# Substitutions in a minibinder against the GST N-terminal domain of YfcG

A histidine sat at the center of the site, on a target helix that also carried a threonine, a leucine and a pair of glutamates. The target was the GST N-terminal domain of the Escherichia coli disulfide-bond oxidoreductase YfcG, and its partner was a 94-residue helical minibinder. All structures and changes in binding described here were computed, and none was measured.

Target sequence: MIDLYFAPTPNGHKITLFLEEAELDYRLIKVDLGKGGQFRPEFLRISPNNKIPAIVDHSPADGGEPLSLFESGAILLYLAEKTGLFL

Starting binder: MSIVEVIERMVIKVKRGEATRRSAEDFFRELREQIRREESDPRLRRHLLHIVKAARRYYEAGTSIADALRAILFLMKEAGVGPREADRLMRYLN

Here is the predicted structure of the unmutated complex.
């Protein structure tokens, strides 16, 4: 299960599309930028730069604790390596 | 009706303040059906269907239909499907 913290931005769309293309199980968690959701402490623990998109992977390929990741390029590379898919 | 015309009809409804939850749901269904009818290349057809599904997931998660439309237009342009029309509709929607 992957949590995708999103707002409808170009970089976020690429990640949502990748998740659909890879047929990964994911949950969308809307970050309300208008109410400062990106600055909440619980989000900053996932994305210290207060930016979306960000993910939490609860089932990393190597096993172990949930993995959080931010920055759209890093997220795409991680998902590509996890699934073996390149677009 | 073409894929672009299905999208344009919904863009116009949004700009006129006429969009409803029912018309948004009808739009996603109609767009999916038109992609299946119009796009004969199975790889591009699959890609376009994933674009629609991603945008519908946004809408179901509480994103406005306008922002779901912007996602579709951005991703279609990235795929090279009607990029001039996507730019025109994006400008109109904004």

That histidine, target H13, was surrounded by Y58 from binder helix 3 and by A71, F74 and L75 from helix 4. Helix 3 ran from the target's acidic E20, E21 and E23, past T16 and L17, to the strand residues F6 and L28. Each step was compared with the parent sequence, meaning the best design up to that point.

## Step 1: K53R, G82N, A86L and D87E

Together, K53R, G82N, A86L and D87E left predicted binding about the same, and the parent sequence was kept. Arginine at 53, in helix 3, preserved the lysine's salt bridge to target E20. Loop position 82 and helix 5 positions 86 and 87 had no lasting target contact before or after.

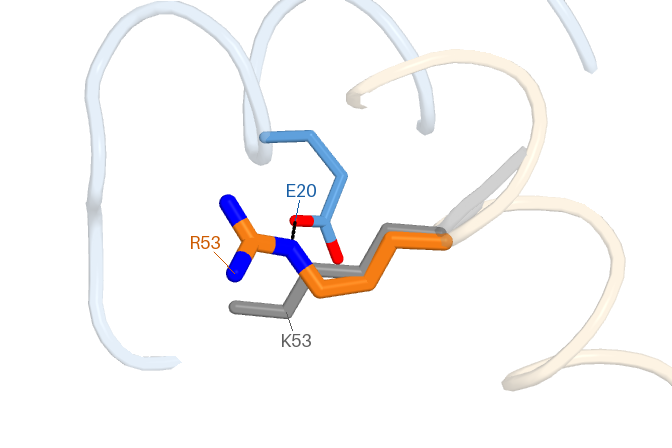
K53R beside target E20, with the old side chain in gray, the new one in orange and target residues in blue. In every panel, a dashed line is a polar contact in that particular model; the text counts only contacts that most of the models share.

## Step 2: H50K

H50K was predicted to improve binding greatly and entered the parent sequence. Both side chains reached from helix 3 to lie against target E20 and E21, but lysine exchanged the histidine's hydrogen bond to E21 for a salt bridge to E23. A flexible positive side chain plausibly suited this acidic patch.

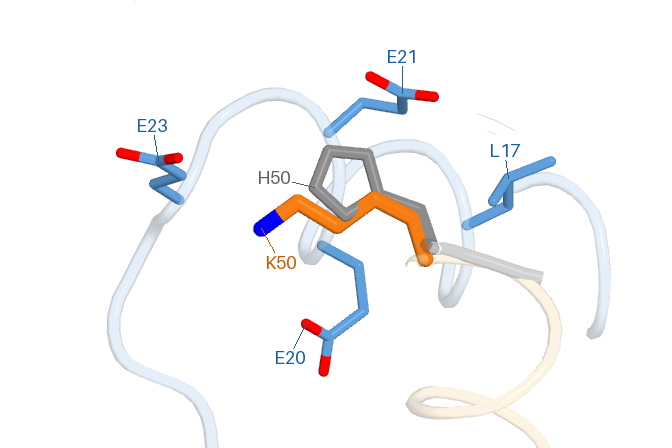
H50K with target L17, E20, E21 and E23.

## Step 3: I51V

The calculation disfavored I51V, so isoleucine stayed. Valine still touched target L17 from helix 3, but with one carbon fewer it may have covered the leucine less well. Elsewhere, binder R46 lost a hydrogen bond to the backbone of target E21, while binder E78 gained a salt bridge to target K14.

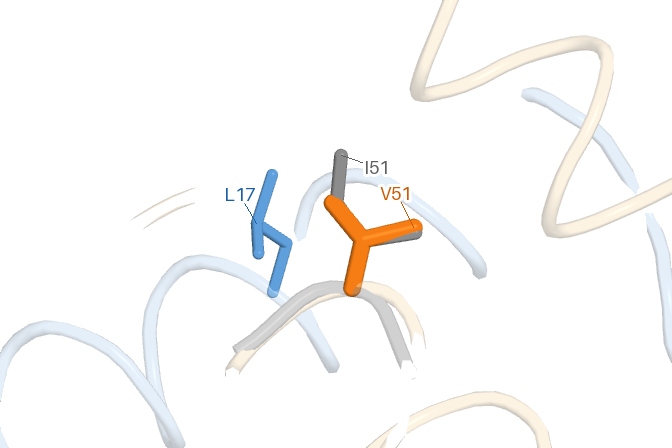
I51V next to target L17.

## Step 4: K50D

K50D was computed to be unfavorable and was dropped. Aspartate gave up the salt bridge to target E23 and put a negative charge near E21, and binder R46 lost its salt bridges to both. Repulsion from the acidic patch was the likely cause.

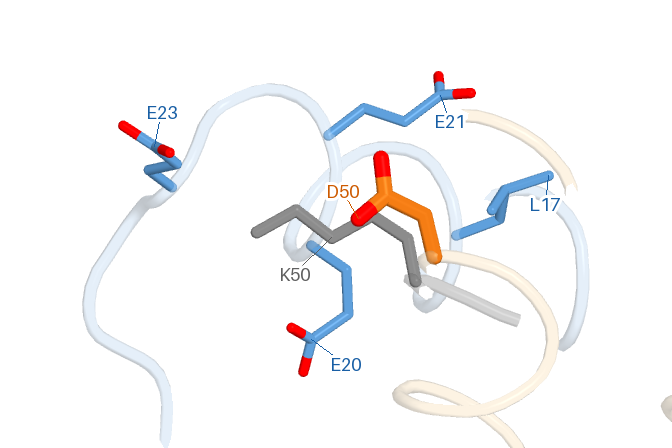
K50D with target L17, E20, E21 and E23.

## Step 5: K50Y

K50Y was strongly disfavored by the calculation, and lysine remained. The binder could no longer be placed reliably, leaving no new contacts to interpret. A large neutral ring may have fitted poorly where lysine had lain among the target glutamates.

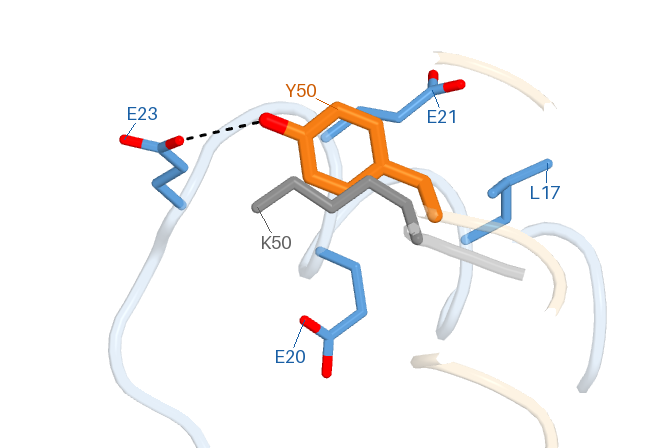
K50Y with target L17, E20, E21 and E23.

## Step 6: A54V

A54V was computed to be favorable and was carried forward alongside K50. Alanine at this helix 3 position had touched only target T16, whereas valine also reached L17 and E20. Its extra methyl groups probably filled a small gap between the helices.

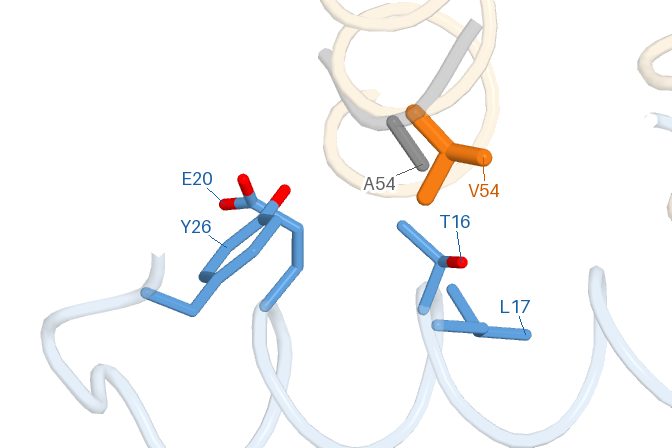
A54V with target T16, L17, E20 and Y26.

## Step 7: K50H

Reverting with K50H made little predicted difference, so the parent sequence kept lysine. Histidine recovered its hydrogen bond to target E21 in place of the salt bridge to E23. Binder R46 lost its salt bridges, and binder L75 gained contact with target L17.

The contacts did not clearly explain why this exchange had mattered so much in step 2. With valine now at 54, the advantage of lysine may have depended on its neighbors.

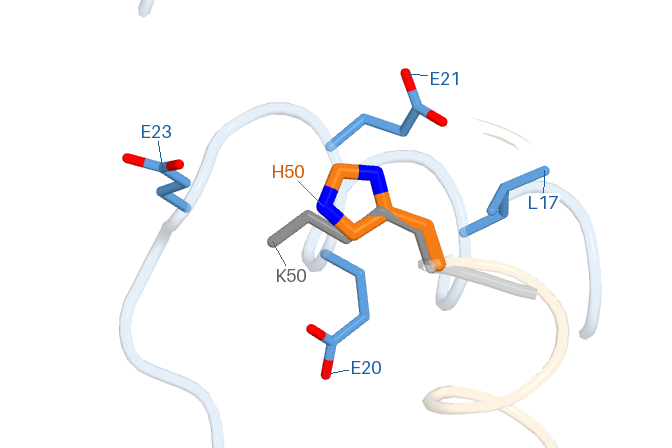
K50H with target L17, E20, E21 and E23.

## Step 8: V54Y

V54Y was predicted to impair binding severely and was discarded. No dependable model of the complex emerged. Valine had already been in contact with target T16, L17 and E20, so tyrosine probably exceeded the available room.

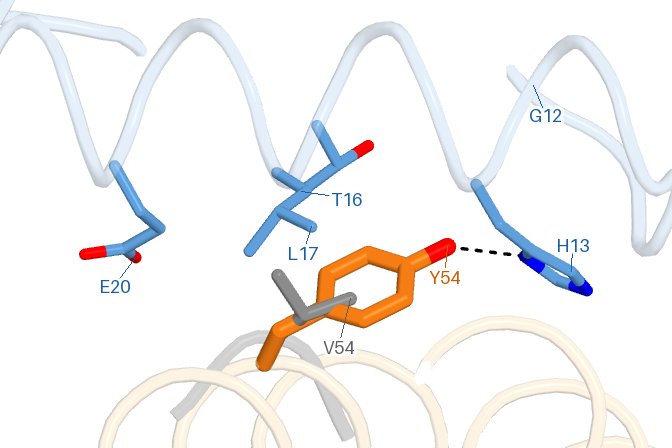
V54Y with target G12, H13, T16, L17 and E20.

## Step 9: K50H, V54A, Y58E and G82N

The combination of K50H, V54A, Y58E and G82N was slightly favored by the calculation and became the parent sequence. H50 and A54 resumed their starting contacts, and N82 made no steady contact with the target. In helix 3, glutamate at 58 no longer lay against target H13 as tyrosine had, but it retained hydrogen bonds to H13 and T16 and still touched F6, T16 and L28. In the following loop, binder T63 gained contact with target F6 and K30, while the backbone of binder G62 lost its hydrogen bond to K30.

A carboxylate is a good acceptor for histidine and threonine donors, which made Y58E a plausible contributor. It was never tested alone, however, so the gain belonged to the set.

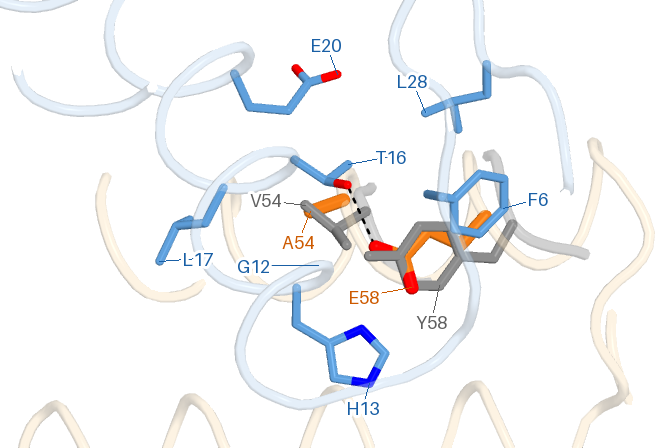
Y58E and V54A with target F6, G12, H13, T16, L17, E20 and L28.

## Step 10: A71K

A71K was computed to be highly unfavorable, and alanine was retained. Alanine in helix 4 had simply rested on target H13, and lysine added hydrogen bonds to the H13 backbone and to T16. However, binder E58 lost its hydrogen bond to H13, binder R57 lost one to target Y26, and binder F74 left target P10. The long side chain seemingly made its new bonds at the expense of more useful ones.

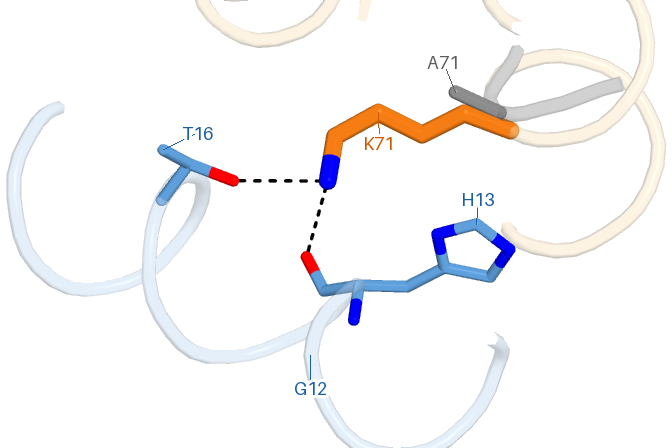
A71K with target G12, H13 and T16.

## Step 11: R46N, E58R, A61E and T63Y

The calculation heavily disfavored R46N, E58R, A61E and T63Y as a group, and none was kept. The bound arrangement was too uncertain to interpret, so only the old contacts offered clues. R46N removed the charge paired with target E23, and E58R reversed the charge beside target H13 and T16. A61E put an acid where alanine had met hydrophobic F6 and L28 on the target, and T63Y added bulk to the loop near target P8. Any of these could have contributed.

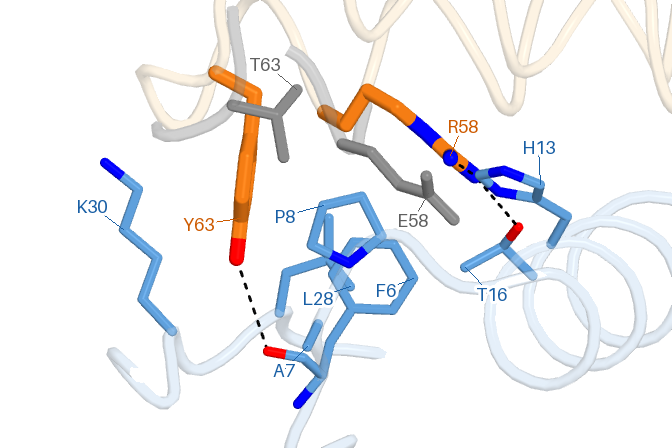
E58R and T63Y with target F6, A7, P8, H13, T16, L28 and K30.

## Step 12: T63V

T63V was predicted to impair binding slightly, so threonine stayed. Valine in this loop kept contact with target F6 and P8 but lost K30, which regained its hydrogen bond to the backbone of binder G62. Since the two side chains are similar in size, the threonine hydroxyl may have better suited the neighboring lysine.

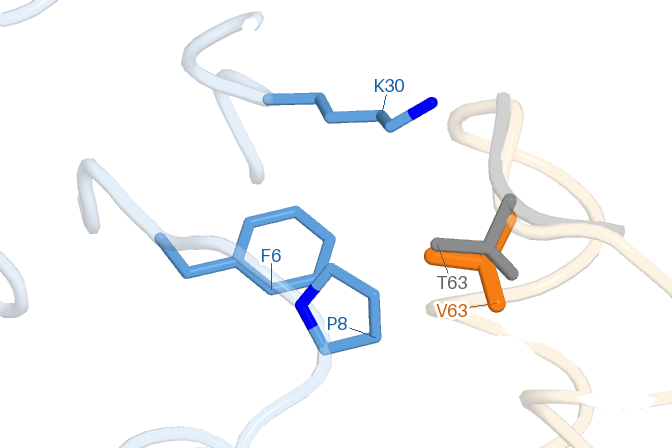
T63V with target F6, P8 and K30.

## Step 13: A61V

A61V was computed to be roughly neutral and was not adopted. At the end of helix 3, valine touched target F6 and L28 just as alanine had. The position apparently tolerated a little more hydrophobic bulk without benefiting from it.

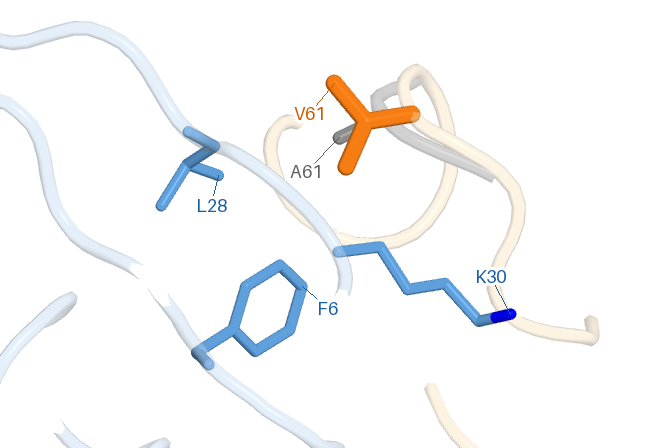
A61V with target F6, L28 and K30.

## Step 14: A54R

A large loss of binding was predicted for A54R, and the parent sequence stood. Alanine had sat against target T16, whereas the arginine variant could not be positioned with confidence. Like tyrosine, arginine was probably too large here, even with acidic target E20 nearby.

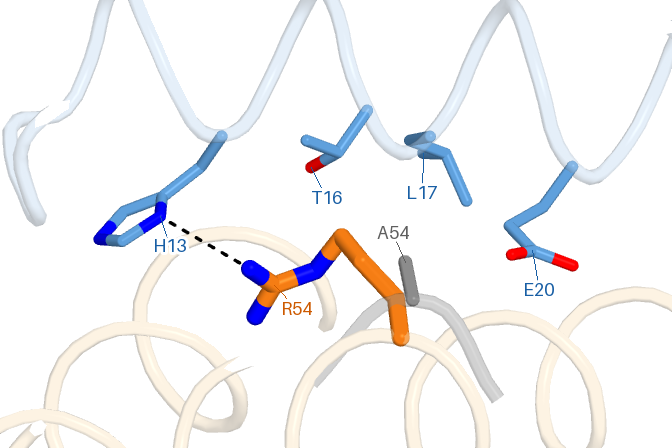
A54R with target H13, T16, L17 and E20.

## Step 15: H50N, R57A, E58L and A71D

Combining H50N, R57A, E58L and A71D was computed to be very unfavorable, and the set was rejected. The modelled binder moved to another surface, where N50 met target F70, A57 met target L67, and L58 met target Y78, E81 and K82. Binder D71 lay on target L77, close to the like charge of E81.

Removing the side chains that had bonded to target E20, Y26, H13 and T16 may have released the original site, although no single substitution could be blamed.

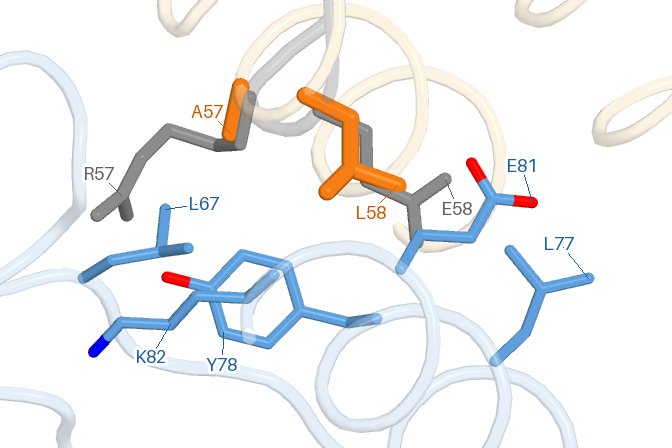
E58L and R57A, with the old binder laid onto the new pose, beside target L67, L77, Y78, E81 and K82.

## The resulting design

The best design came from step 9: MSIVEVIERMVIKVKRGEATRRSAEDFFRELREQIRREESDPRLRRHLLHIVKAARREYEAGTSIADALRAILFLMKEAGVNPREADRLMRYLN

It differed from the start only by Y58E and G82N, yet was predicted to bind far better. Position 82 had no steady target contact, and G82N had been part of the neutral set in step 1, so Y58E was the likelier source by inference.

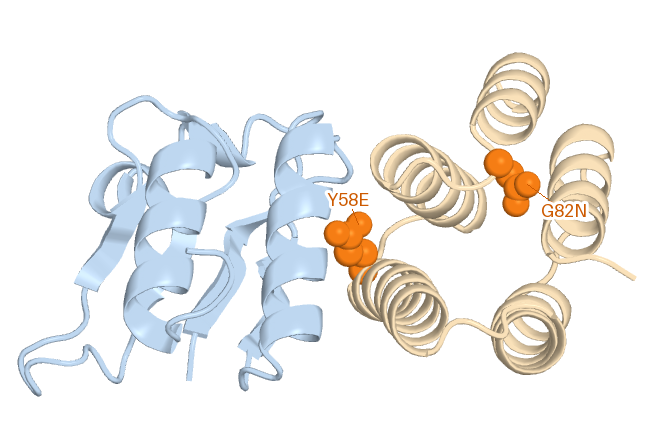
The whole final complex, with the target in pale blue, the binder in pale orange and the side chains that differ from the start as orange spheres.

## What the predictions favored

Binder helix 3 carried most of the interface. At its center, the predictions favored a design with glutamate at 58, hydrogen bonded to target H13 and T16. Binder R46, K53 and R57 supplied positive partners for target E23 and E20, though their individual contributions were not isolated. Position 50 suited histidine or lysine, with lysine ahead in one background, while aspartate and tyrosine were disfavored.

Nonpolar positions were sensitive to size. The calculation preferred isoleucine to valine at 51, against target L17, and accepted alanine or valine at 61, against target F6 and L28. Position 54 called for a small residue, with valine ahead of alanine in the only direct comparison. Threonine was slightly preferred to valine at loop position 63, and alanine was much preferred to lysine at 71, where helix 4 met target H13.

The predictions argued against negative charge beside the target glutamates, large side chains at 54, and new hydrogen bonds gained by disturbing those already made to the target histidine.